# Side chain by side chain: a nanobody for a cupin domain

The target is an (S)-ureidoglycine aminohydrolase cupin domain-containing protein: MVARRTRSQVQVQASSAKAAMKIVVQRNPAEDVLKAKGVRSWPTWGCGVSKFPWTYQENETCYVLEGDVIVTPNGGEPVQIKAGDMATFPAGMSCTWDVKAPINKHYNFH

The starting nanobody and first reference, numbered sequentially along its chain: QVQLVESGGGLVQAEGSLRLSCLVSGDISPMYILGWYRQAPGKQREFVARIVHFDHTSYADSVRGRFTISKDNSKKTLYLQMGSLQPEDTAVYYCRLEDHGIYWGQGTQVTVSS

The predicted pose of the binder on its target:
Amino acid sequence: MVARRTRSQVQVQASSAKAAMKIVVQRNPAEDVLKAKGVRSWPTWGCGVSKFPWTYQENETCYVLEGDVIVTPNGGEPVQIKAGDMATFPAGMSCTWDVKAPINKHYNFH
Amino acid sequence: QVQLVESGGGLVQAEGSLRLSCLVSGDISPMYILGWYRQAPGKQREFVARIVHFDHTSYADSVRGRFTISKDNSKKTLYLQMGSLQPEDTAVYYCRLEDHGIYWGQGTQVTVSS
């Protein structure tokens, strides 16, 4: 369980840290997994090498077709996601995207 | 360096339609939120609609079903199609961008007469 930041006399407790949200990664899932979820019928999105902040308003599951990105949740550890990986990003997570090679991915909000 | 310029406001009769445009100039993040806010005289600025770079949209309850937000990436333009307009929709409408920072346009006046 990750710690939550609090704000008043609980500031002695250091302005409550929002619990670091976790990116769930499944490395190179078998085609049967992709097929069962309908992944290849999802829309695609991509961008070139870049670095930018982002905050998820909804859960997103993506399957990376090409590229290499490091996504670092605020207050959390960097997570590398590459071609062949499936990742789920939780709603509410603020993070930094550091795209190391141009990315293309299927995505689905849920 | 990012600038937002609204246009398309004006005077329209109740039940009428109007389309607002917001031209986005400058380089913006690959991930962003574009939106419309409005401020009626004597009131706080309030959310109307937003669209994220993935084309996912959200609307205030008061406009859902009547307004449609969209964007044209090739023209770098955000739109707000407003239908079934009522006098209560009278306000200055502002375009807003959130990427690395928060940017606002100058606003465009919409006046709905009864």
């Amino acid at each position: 369980m990750v710690a939550r930041r609090t704000r008043s006399q609980v500031q002695v407790q250091a302005s409550s840290a929002k619990a670091a949200m976790k990116i769930v990664v499944q490395r190179n899932p078998a085609e049967d997994v992709l097929k069962a979820k309908g992944v290849r019928s999802w829309p695609t999105w991509g961008c070139g090498v870049s670095k930018f902040p982002w905050t998820y308003q909804e859960n997103e599951t993506c399957y990376v077709l090409e590229g290499d990105v490091i996504v670092t949740p605020n207050g959390g550890e960097p997570v590398q996601i590459k071609a062949g990986d499936m990742a789920t990003f939780p709603a509410g997570m603020s993070c930094t995207w550091d795209v190391k090679a141009p990315i293309n991915k299927h995505y689905n909000f849920h | 360096q990012v600038q937002l310029v609204e246009s398309g406001g004006g005077l329209v009769q109740a039940e009428g339609s109007l389309r607002l445009s917001c031209l986005v100039s400058g380089d913006i993040s690959p991930m962003y939120i574009l939106g419309w806010y409005r401020q009626a005289p004597g009131k706080q600025r309030e959310f109307v609609a937003r669209i994220v770079h993935f084309d996912h949209t959200s609307y205030a309850d008061s406009v859902r079903g009547r307004f449609t937000i969209s964007k044209d990436n090739s023209k770098k333009t955000l739109y707000l199609q407003m239908g079934s307009l009522q006098p209560e929709d009278t306000a200055v409408y502002y375009c807003r961008l959130e990427d690395h920072g928060i940017y606002w346009g100058q606003g465009t006046q919409v006046t709905v007469s009864s």

All structures and binding effects here are predictions from computer-modelled interfaces, not measurements.

1. What does glycine in place of the nanobody's His53, in CDR2, do? It is predicted to destabilize the complex. Neither the starting design nor the mutant settles into a reliable pose, so there are no contacts to explain why. His53 stays.

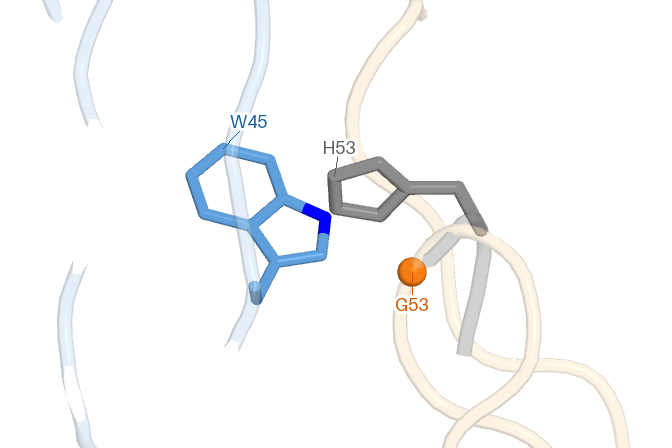
Glycine in place of His53 near target Trp45, with the old side chain gray, the new residue orange and the target's residues blue. Dashes in these pictures mark polar contacts in a single prediction; the description keeps to bonds found in a majority of the models.

2. What about glutamine in place of Glu98 and threonine in place of Asp99, both in CDR3? The pair is predicted to stabilize the complex and becomes the reference. A credible pose now appears, with Gln98 hydrogen-bonding to the target's Gln57 and Thr99 grazing its Pro53. Shedding negative charge may help, though neither replacement can be credited alone.

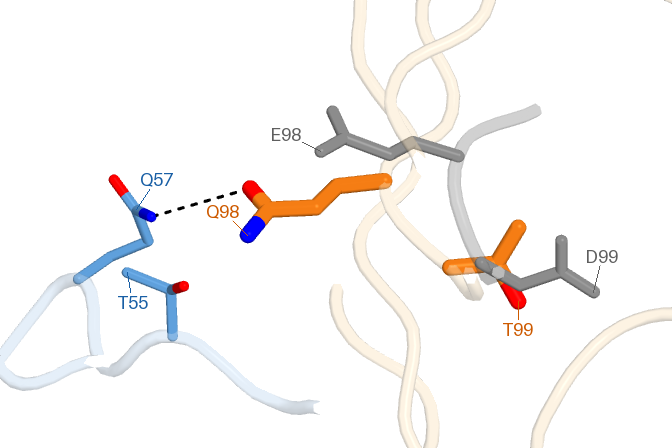
Glutamine in place of Glu98 and threonine in place of Asp99, with target Thr55 and Gln57.

3. How does glycine in place of Ser29, in CDR1, fare? The model predicts that it destabilizes the complex, so serine is retained. Ser29 rests against the target's Phe52, whereas the mutant has no dependable pose. Glycine removes that side chain and probably loosens the loop.

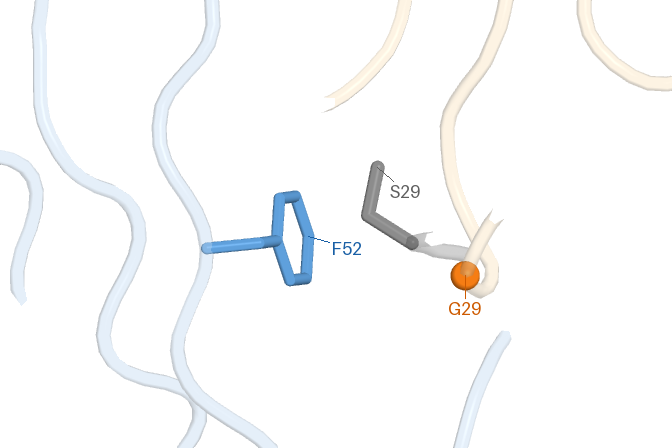
Glycine in place of Ser29, beside target Phe52.

4. What happens with threonine in place of Ile33, also in CDR1? This replacement is predicted to stabilize the complex and is carried forward. Isoleucine lies against the target's Trp54 and Gln57, while the smaller, more polar threonine only brushes Trp54. The reduced contact does not explain the gain.

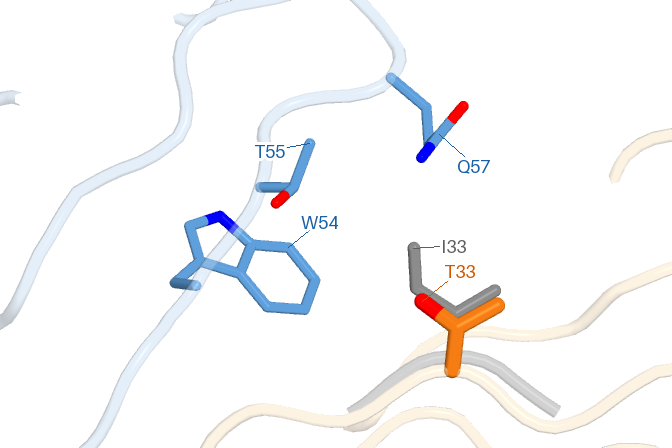
Threonine in place of Ile33, with target Trp54, Thr55 and Gln57.

5. And aspartate in place of His100, in CDR3? The prediction is that it destabilizes the complex, leaving the reference unchanged. Histidine skims the target's Phe52 and Pro53, and aspartate sits more closely against Pro53. Holding a charge beside that nonpolar ring without a hydrogen bond may be costly.

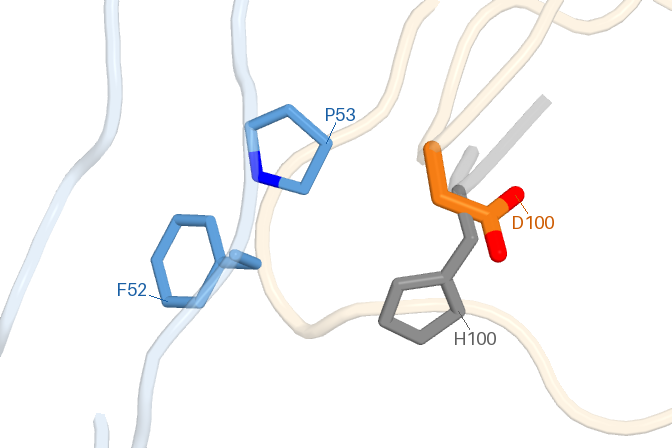
Aspartate in place of His100, near target Phe52 and Pro53.

6. What comes of combining leucine in place of Ile28, aspartate in place of His56, aspartate in place of His100 and valine in place of Ile102? Together they are predicted to stabilize the complex, and all four enter the reference. The nanobody shifts, bringing Asp100 against the target's Pro53 and Trp54 and into a backbone hydrogen bond with its Thr55. Gln98 and Thr99 also gain bonds to the Thr55 backbone, and Gln98 leans on target Gln57. Meanwhile, the nanobody gives up His56's hydrogen bond to target Glu58 and its contact with Phe109, and positions 28 and 102 still make no lasting contact. Asp100 is unfavorable alone, so the gain seems to depend on the combination.

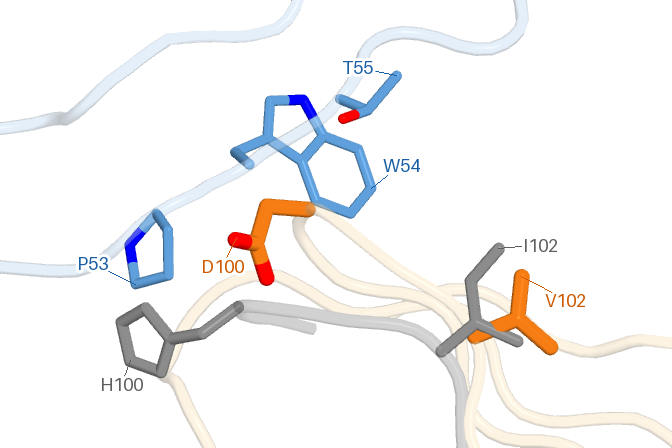
Aspartate in place of His100 and valine in place of Ile102, with target Pro53, Trp54 and Thr55.

7. How does CDR1 respond to alanine in place of Pro30 plus asparagine in place of Thr33? This mutant is predicted to destabilize the complex severely and is dropped. In the reference, Pro30 nestles against the target's Trp45, Cys47 and Phe52, while Thr33 just reaches Trp54. The mutant cannot be placed reliably. Losing the proline ring is a plausible cause, but asparagine may contribute too.

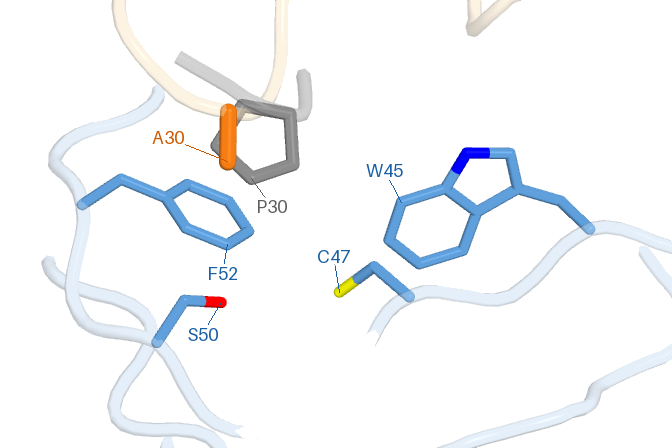
Alanine in place of Pro30, with target Trp45, Cys47, Ser50 and Phe52.

8. What is the effect of arginine in place of Met31, in CDR1? It is predicted to destabilize the complex greatly, so methionine remains. Met31 tucks among the target's Trp45, Phe52, Trp54 and Trp97, an aromatic cluster well suited to a flexible, nonpolar side chain. With arginine no convincing pose emerges, probably because its larger, charged tip is hard to bury there.

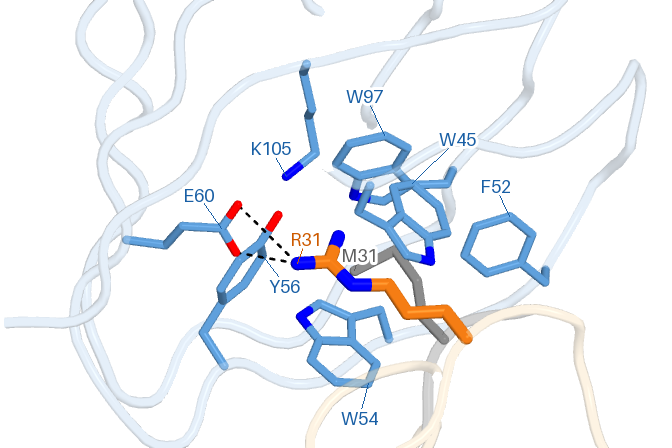
Arginine in place of Met31, with target residues including Trp45, Phe52, Trp54 and Trp97.

9. What follows from leucine in place of Thr99, in CDR3? The model expects it to destabilize the complex sharply, and Thr99 is kept. The backbone hydrogen bond to target Thr55 gives way to glancing contacts with Pro53, Trp54 and Thr55. As the nanobody moves, Gln98 trades its bond to Thr55 for one to Gln57, Asp100 leaves Trp54, and CDR2 rearranges along the target's Tyr107 and Phe109. The bulkier side chain seems to pull CDR3 out of line with the target strand.

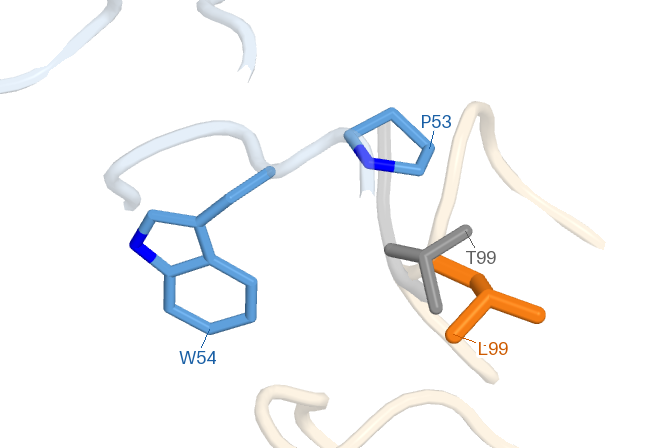
Leucine in place of Thr99, near target Pro53 and Trp54.

10. How about proline in place of Ser29, in CDR1? Proline is predicted to stabilize the complex, giving a new reference. Serine by now only grazes the target's Phe52 and Pro53, whereas proline, in a shifted pose, presses against Phe52. Its ring offers a nonpolar face and probably stiffens the loop, consistent with the poorer result for flexible glycine.

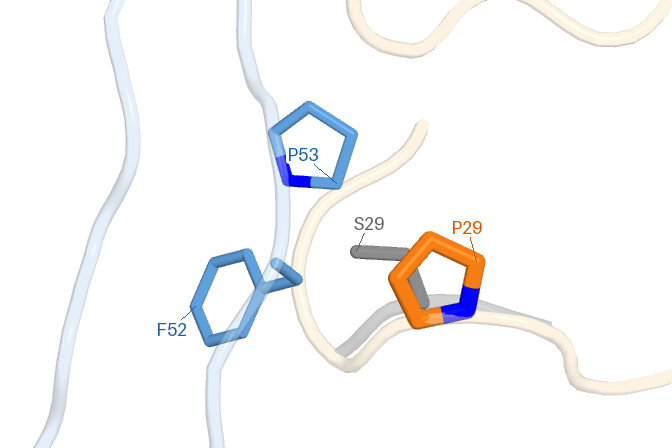
Proline in place of Ser29, with target Phe52 and Pro53.

11. What does isoleucine in place of the neighboring Pro30 do? It is predicted to destabilize the complex markedly and is set aside. Proline's fit against target Trp45, Cys47 and Phe52 is lost, along with any reliable pose. Isoleucine is also nonpolar, so proline's compact shape or backbone constraint probably matters, which would fit the alanine-containing mutant too.

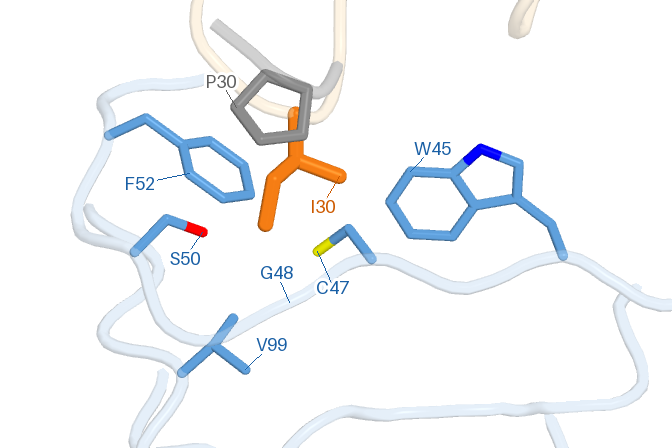
Isoleucine in place of Pro30, overlaid on the reference pose near target Trp45, Cys47 and Phe52.

12. What happens in CDR3 with leucine in place of Asp100? The replacement is predicted to destabilize the complex substantially, so aspartate stays. Asp100 lies along the target's Pro53 and Trp54 and makes a backbone hydrogen bond with Thr55, while the mutant's placement is uncertain. A short polar side chain may better support this loop's present shape.

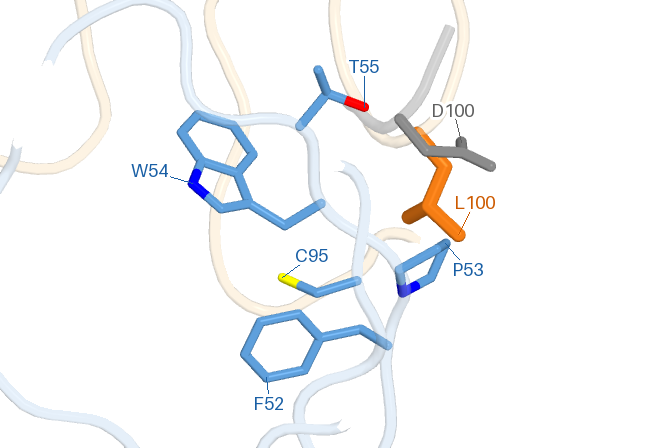
Leucine in place of Asp100, overlaid on the reference pose near target Pro53, Trp54 and Thr55.

13. And tryptophan in place of Tyr32, in CDR1? By prediction it strongly destabilizes the complex, and the reference keeps tyrosine. Both rings make only faint contact with the target's Trp54, so the contacts leave this large loss unexplained.

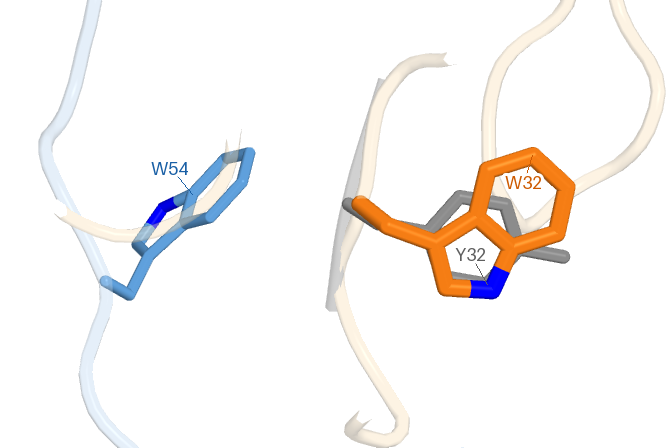
Tryptophan in place of Tyr32, beside target Trp54.

14. How does tryptophan in place of Asp100 fare? It is predicted to destabilize the complex heavily and is not adopted. Aspartate's arrangement along target Pro53, Trp54 and Thr55 disappears, with no trustworthy pose to succeed it. As with leucine, added hydrophobic bulk appears ill suited to this part of CDR3.

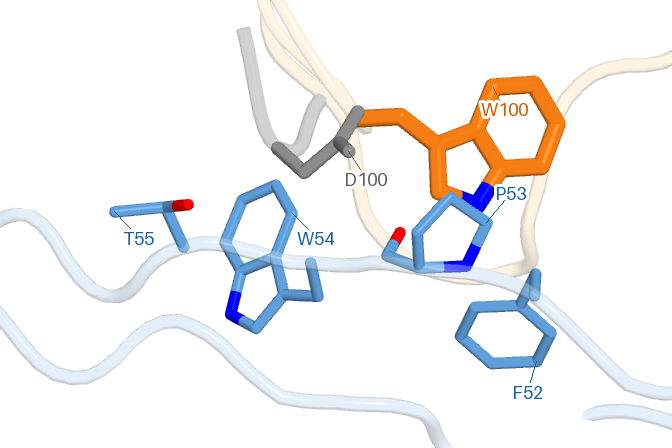
Tryptophan in place of Asp100, overlaid on the reference pose near target Phe52, Pro53, Trp54 and Thr55.

15. What about isoleucine in place of Thr33, restoring the original CDR1 residue? It is predicted to stabilize the complex greatly and joins the reference. Threonine merely brushes the target's Trp54, while isoleucine sits against both Trp54 and Phe109. The pose shifts, giving the nanobody's Arg50 a salt bridge to target Glu58 and bringing its Val52 against Tyr107 and Phe109. In exchange, its Pro30 leaves target Trp45, His53 leaves Trp54, and Phe54 leaves Tyr107. Since threonine is preferred in mutant 4, the intervening replacements probably let isoleucine reach a better aromatic setting.

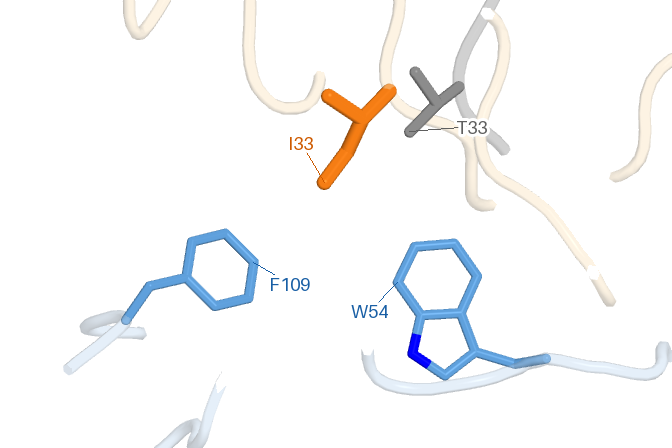
Isoleucine in place of Thr33, with target Trp54 and Phe109.

16. What does isoleucine in place of Val52, in CDR2, do? It is predicted to leave the stability of the complex about the same, so valine remains. Both side chains contact the target's Tyr107 and Phe109, and the extra carbon appears to add little.

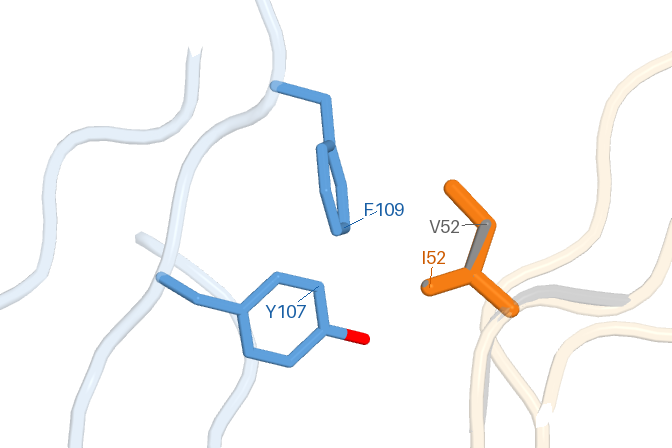
Isoleucine in place of Val52, with target Tyr107 and Phe109.

The best design overall is mutant 15, predicted with a confident interface to form a far more stable complex than the starting nanobody. It carries Leu28, Pro29, Asp56, Gln98, Thr99, Asp100 and Val102, with Ile33 restored: QVQLVESGGGLVQAEGSLRLSCLVSGDLPPMYILGWYRQAPGKQREFVARIVHFDDTSYADSVRGRFTISKDNSKKTLYLQMGSLQPEDTAVYYCRLQTDGVYWGQGTQVTVSS

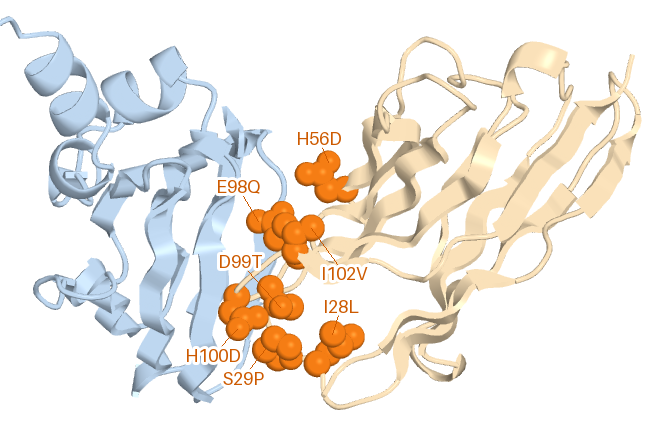
The final complex, with the target pale blue, the nanobody pale orange and side chains that differ from the start as orange spheres.

Against this target, the predictions favor nonpolar side chains on the aromatic surface. In CDR1, that means prolines at 29 and 30 against target Phe52, methionine at 31 among Trp45, Phe52, Trp54 and Trp97, and, in the final setting, isoleucine at 33 against Trp54 and Phe109. In CDR2, valine or isoleucine at 52 covers target Tyr107 and Phe109, while the rings of His53 and Phe54 meet Trp45.

The modelled interface also relies on polar contacts. The nanobody's Gln98, Thr99 and Asp100 hydrogen-bond along target Thr55, its Arg50 pairs with Glu58, and its Asp56 bonds to Tyr107. The predictions disfavor glycine at 29 or 53, giving up Pro30, arginine at 31, tryptophan at 32, and bulky hydrophobic residues at 99 or 100. Preferences at 33 and 100 depend on the surrounding sequence, so they are worth revisiting whenever the pose moves.